Side-chain choices in a minibinder for a bacterial S23 ribosomal protein

A phenylalanine on a loop stood apart in the otherwise helical binding site of the target, a bacterial S23 ribosomal protein. The helices offered a hydrophobic patch bordered by charged side chains.

Target sequence: MFYKDLDVYKKSIDFVVDIYKTTESFPESEKFGLISQLRRAAVSLPSNLAEGSGRNGRKELINFLHLARGSLFEIGTQLEISHRLRFVSQENYAKLEERRATIQRMMNALISSLRKKGENND

Starting minibinder, 86 residues: SDEEEEAENKKNIKLLAGALEEYKLVKKVYRNAKKIGHKKEVVSFLKKMVKKVRKQIIELIKKLIKAGKLNADEQALVDEAAAEVA

In silico complex, binder last:
């Protein structure tokens, strides 16, 4: 486990909680639609970070970080849809987007750092 | 009708597959949050969510067993889900 990434991992777990709490207020008709889709995408994020942290090799770690970043894009799209459908208030949507973007920036910085290390060592 | 029952079973199979995937993932998140000593309220909330998804899976399994018209692939999914929540 790389401890530098512990902060992004903890923030990702906090974000899962944010998504679960936010979707509690969604209409029951979305139980197996947007609620399920958002929650699955949310839990995939820290799961991919954890999987990458246990890997041998920089390239494998980068691959899992790309998968985690893919989950962030999916969540972003699903939150935008949820907001357009009025399931999420503008205020809460703005807060969630800010938190998603913060994690994305941390993820991008980590990927960039790992690629730069590989260039220096290769 | 048989058509309505078959459509409901197909829906419930898709829901079970999704819930099973979520369950495996949220369990991992919960266990890792506990392992790293994350905030107590976060760990407690995740534990609650694991229990909720488990209950959802059990209810879907009960519906599918009661319907009793599962092909081999569908039965395999039910068996996997049952083992996972055991």
């Amino acid at each position: 486990m790389f401890y530098k990434d512990l902060d992004v991992y903890k923030k990702s777990i906090d974000f899962v909680v944010d998504i679960y709490k936010t979707t509690e207020s969604f209409p029951e008709s979305e139980k197996f639609g947007l609620i399920s889709q958002l929650r699955r995408a949310a839990v995939s994020l820290p799961s991919n970070l954890a999987e990458g942290s246990g890997r041998n090799g920089r390239k494998e770690l980068i691959n899992f970080l790309h998968l985690a970043r893919g989950s962030l894009f999916e969540i972003g799209t699903q939150l935008e849809i949820s907001h357009r459908l009025r399931f999420v208030s503008q205020e809460n949507y703005a807060k969630l987007e800010e938190r998603r973007a913060t994690i994305q920036r941390m993820m991008n910085a980590l990927i960039s750092s790992l690629r730069k290390k590989g260039e220096n060592n290769d | 009708s048989d058509e309505e029952e078959e459509a409901e079973n197909k829906k419930n199979i898709k829901l079970l597959a999704g819930a099973l995937e979520e369950y495996k993932l949220v369990k991992k998140v919960y266990r890792n949050a506990k392992k790293i000593g994350h905030k107590k309220e976060v760990v407690s909330f995740l534990k609650k969510m694991v229990k909720k998804v488990r209950k959802q899976i059990i209810e879907l399994i009960k519906k599918l067993i009661k319907a009793g018209k599962l092909n081999a692939d569908e039965q395999a999914l039910v068996d996997e889900a049952a083992a996972e929540v055991a």

All structures and effects on binding were computed, not measured. Each design was made from, and compared with, the best one so far, called the working design. Mutations always refer to the binder.

1. The first design combined H38→Y in a loop with Q56→D in helix 2. H38 had rested against target K10 and I13 and hydrogen-bonded to D14, while Q56 had grazed target F32. Predicted affinity rose, and both mutations were kept. Y38 retained the histidine's contacts, packed against target D14 and hydrogen-bonded to the K10 backbone, and D56 formed a salt bridge with target K31. Either gain may have outweighed the packing lost by binder A33 and L46.

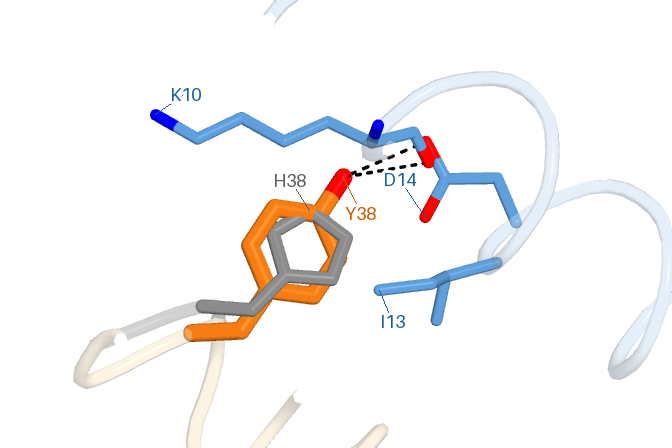
H38→Y beside target K10, I13 and D14, with the old side chain gray, the new one orange and target residues blue. These views use one predicted model apiece and draw its polar contacts as dashes; the text follows the consensus of the predictions, so the two can differ.

2. K28→I replaced a helix 1 lysine paired with target E51, and L46→V shortened a helix 2 leucine in marginal contact with target I13, V16 and V17. The pair was predicted to impair binding severely and was dropped. I28 lay against target S47, and V46 only brushed V17. Loss of the salt bridge was a plausible cause, although neither mutation was tested alone.

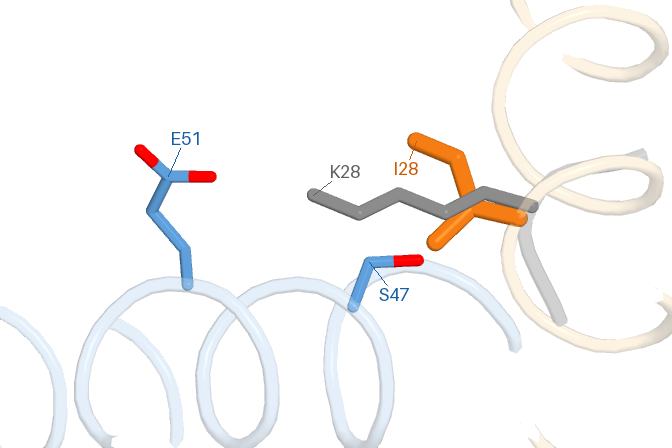
K28→I with target S47 and E51.

3. E21→A and E22→K altered neighboring glutamates in helix 1. Both had leaned on target R40, with E21 forming a salt bridge to it and E22 a hydrogen bond to target Y20. Predicted affinity fell sharply, and the working design stood. The binder could not be placed reliably on the target. Removing negative charge and adding a lysine beside an arginine probably spoiled the electrostatic match.

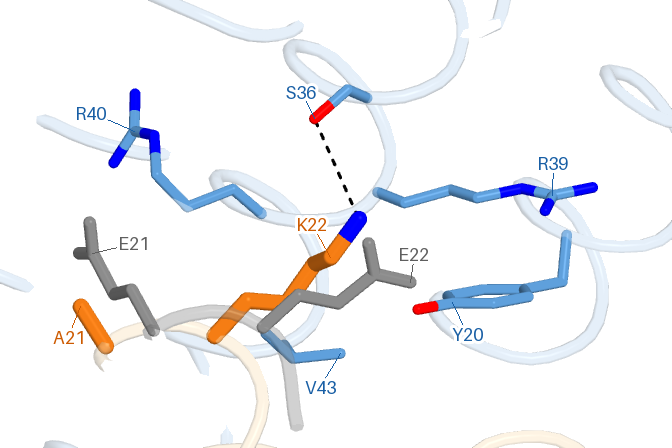
E21→A and E22→K with target Y20, S36, R39, R40 and V43.

4. V29→A trimmed a helix 1 valine seated on target V43 and P46, while K39→M replaced a loop lysine paired with target D14. This design was expected to be a much weaker binder and was set aside. Its position on the target was too uncertain to assign contacts. Lost hydrophobic bulk, lost charge or both could have been responsible.

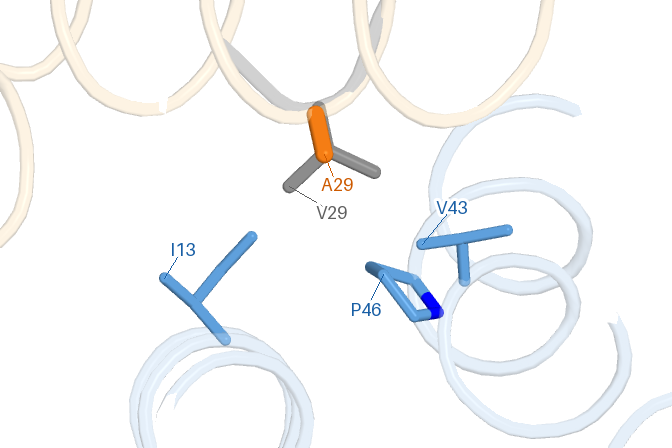
V29→A with target I13, V43 and P46.

5. L46→F put an aromatic ring where the leucine had scarcely reached target I13, V16 and V17. It was predicted to destabilize the complex greatly and was not kept. F46 packed against target V16 and V17, but binder E22 lost its packing with target R40, as did binder V29 with target P46. The ring may have gained its contacts by displacing helix 1.

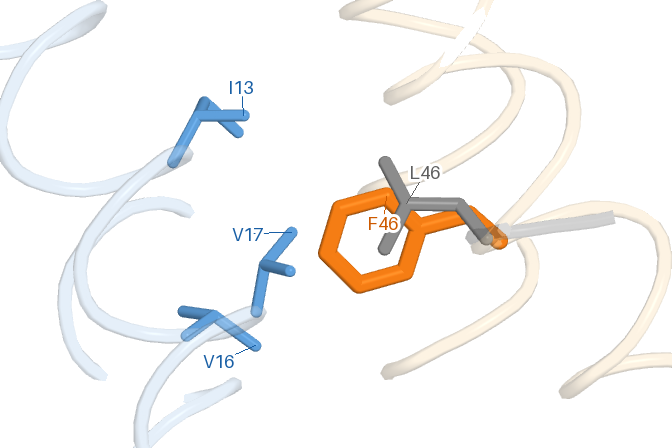
L46→F with target I13, V16 and V17.

6. D56→E lengthened the helix 2 side chain paired with target K31 by one methylene group. Predicted affinity fell, so aspartate stayed. E56 still bridged to the same lysine, but the salt bridge between binder K28 and target E51 disappeared. Since charge was unchanged, the extra reach or flexibility probably suited the site less well.

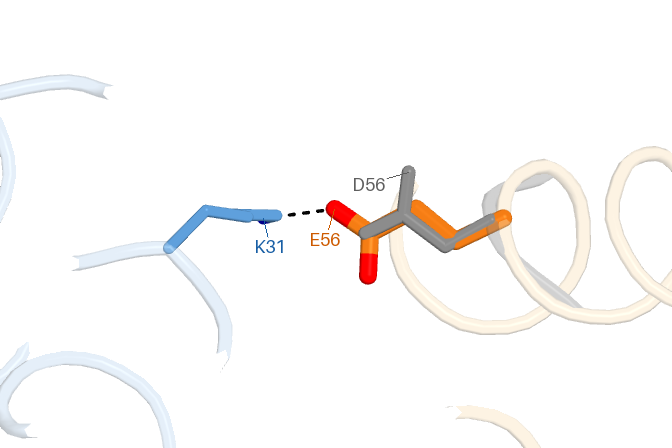
D56→E with target K31.

7. E22→L made a hydrophobic residue of the glutamate that hydrogen-bonded to target Y20 and lay against R40. A large fall in predicted affinity ruled it out. L22 touched target V43 in place of those partners. This nonpolar contact apparently could not replace a carboxylate that accepted a hydrogen bond in positively charged surroundings.

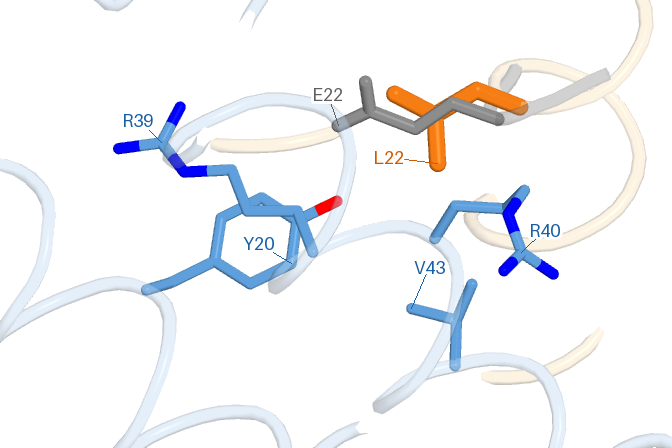
E22→L with target Y20, R39, R40 and V43.

8. L15→N exchanged a helix 1 leucine resting on F32, the target's loop phenylalanine, for a smaller polar residue. The mutation was predicted to improve binding and joined the working design. N15 still lay against the ring, binder L60 now packed there too, and binder E22 gained contact with target R39. The smaller side chain may have let both helices settle closer to the target.

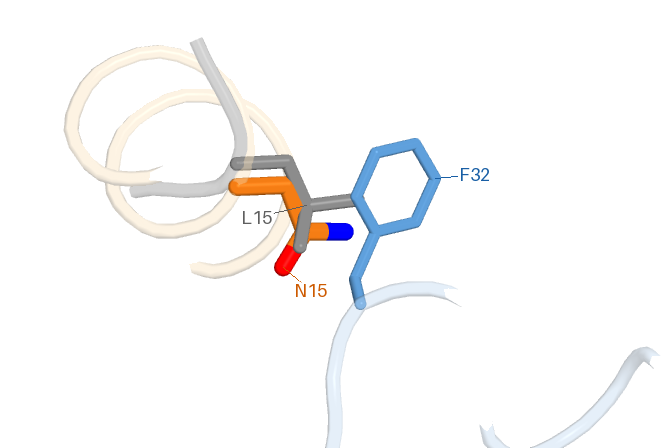
L15→N with target F32.

9. E21→D shortened the helix 1 glutamate that lay along target R40 and formed a salt bridge with it. Predicted affinity was essentially unchanged, and glutamate was retained. D21 made only glancing contact with the arginine. The direct bridge therefore seemed dispensable, at least while a negative charge remained nearby.

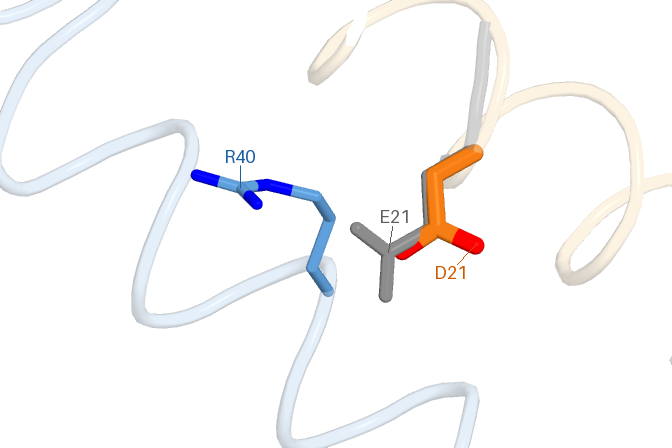
E21→D with target R40.

10. E22→W and L25→D were combined in helix 1. E22 had hydrogen-bonded to target Y20 and contacted R39 and R40, and L25 had covered target V43 and S44. The design was predicted to destabilize the complex markedly and was discarded. W22 spread over target R39, R40 and V43, while D25 hydrogen-bonded to target S44 and S47. The missing bond to Y20 was again a likely cost, perhaps along with that of stripping water from the aspartate.

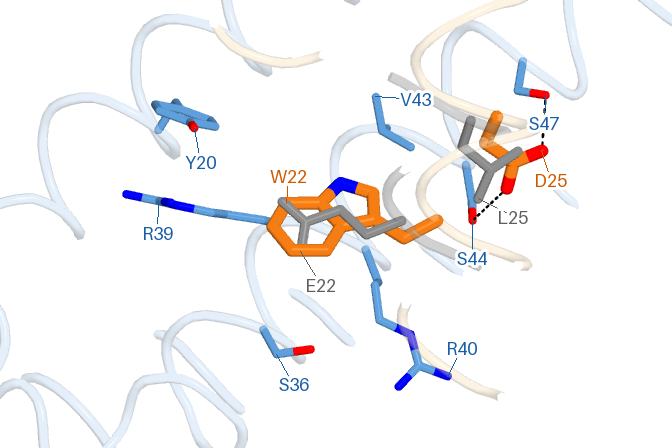
E22→W and L25→D with target Y20, S36, R39, R40, V43, S44 and S47.

11. V29→F enlarged the helix 1 residue sitting on target V43 and P46. The result was expected to be a weaker binder, so valine remained. F29 kept both contacts and also reached target I13 and V16, but binder V26 came away from target V43. The ring may have crowded a patch that valine already fitted.

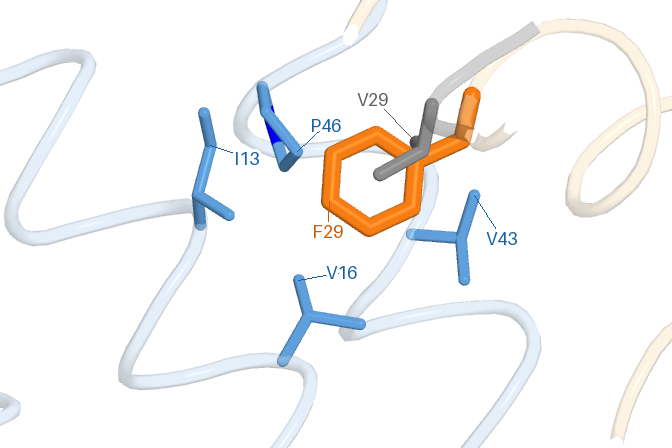
V29→F with target I13, V16, V43 and P46.

12. V26→Y replaced another helix 1 valine in contact with target V43. Predicted affinity fell steeply, and the mutation was rejected. Y26 lay against target R39 and V43, while binder E22 lost its contact with R39 and its hydrogen bond to target Y20. The bulky tyrosine probably pushed the glutamate away from its partners.

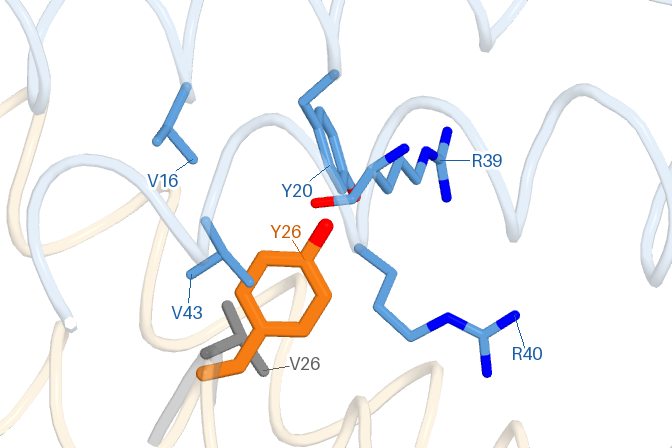
V26→Y with target V16, Y20, R39, R40 and V43.

13. F45→A removed a helix 2 ring that had spanned target V17, Y20 and K21. This was predicted to impair binding and was not carried forward. A45 reached only V17, and binder M49 took over from binder V42 in contacting that valine. A methyl group presumably buried too little of the surface that the ring had covered.

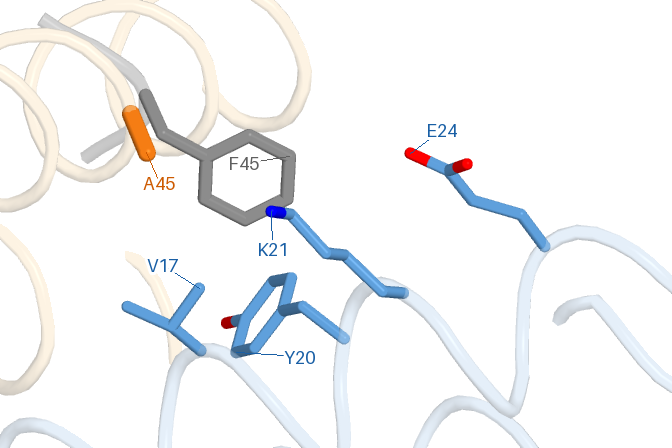
F45→A with target V17, Y20, K21 and E24.

14. L25→G and V26→L changed adjacent helix 1 residues that both rested on target V43. Predicted affinity stayed about level, leaving the working design in place. G25 merely skimmed target V43 and S47, whereas L26 packed against target Y20 and V43, and binder E22 gained packing with Y20. Gains from one mutation may have offset losses from the other.

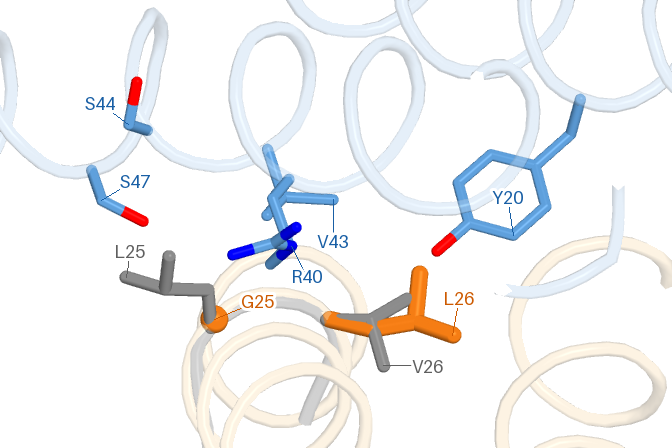
L25→G and V26→L with target Y20, R40, V43, S44 and S47.

15. L46→Y and D56→N were made together in helix 2, where L46 had lightly touched target I13, V16 and V17 and D56 had paired with target K31. Predicted affinity fell, and neither was adopted. Y46 packed against those hydrophobic residues and hydrogen-bonded to the I13 backbone. N56 hydrogen-bonded to target K31 and touched F32, while binder E59 took over the salt bridge. Binder V29 and V42, however, lost contact with target V43 and V17, respectively. A ring at position 46 may again have disturbed the fit, though its effect could not be separated from that of N56.

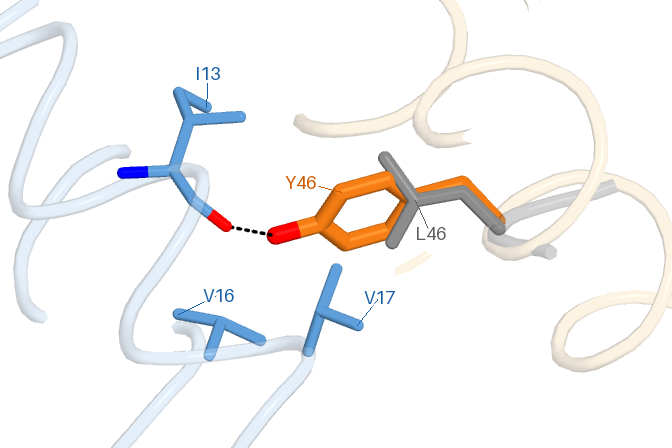
L46→Y with target I13, V16 and V17.

16. K28→L replaced the helix 1 partner of target E51, and Y38→N replaced the loop tyrosine nestled against target K10, I13 and D14. Together they were predicted to destabilize the complex, and both were left out. L28 contacted target S47, N38 hardly reached I13 and D14, and binder K39 lost its salt bridge to D14. New packing by binder N32, A33 and L46 apparently did not repay the lost ring and polar bonds.

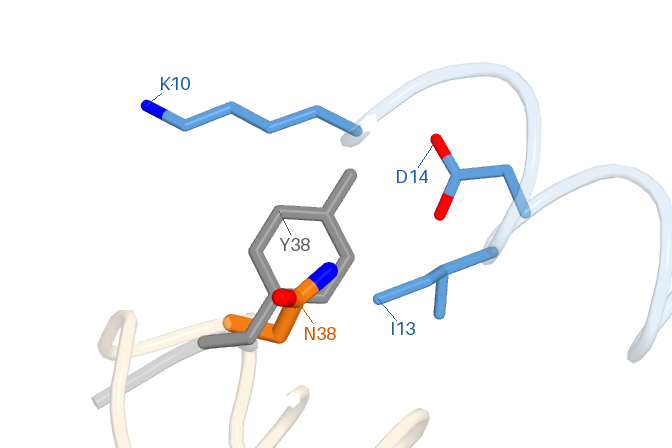
Y38→N with target K10, I13 and D14.

The best design overall was design 8, carrying L15→N, H38→Y and Q56→D. It was expected to be a much stronger binder than the starting design, and its interface was modelled with confidence.

Final sequence: SDEEEEAENKKNIKNLAGALEEYKLVKKVYRNAKKIGYKKEVVSFLKKMVKKVRKDIIELIKKLIKAGKLNADEQALVDEAAAEVA

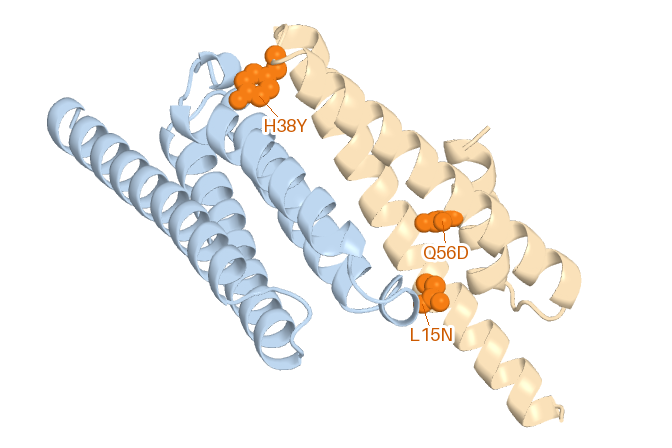
The final complex, with the target pale blue, the binder pale orange and side chains that differ from the start as orange spheres.

For this target, the predictions favored a hydrophobic center with moderately sized side chains at binder positions 25, 26 and 29 around target V43, and a phenylalanine at 45 across target V17, Y20 and K21. The clearest polar preference was for glutamate at 22, hydrogen-bonded to target Y20 beside R39 and R40. At the edges, they favored asparagine over leucine at 15 against target F32, and aspartate over glutamate at 56 opposite target K31. Tyrosine at 38 and lysines at 28 and 39, the latter two paired with target E51 and D14, were supported only by combined mutations.

The predictions tolerated aspartate at 21 and a shift of bulk from 25 to 26. They disfavored replacing E22, truncating F45, or adding aromatic rings at 26, 29 or 46, where each new local contact came with losses elsewhere in the interface.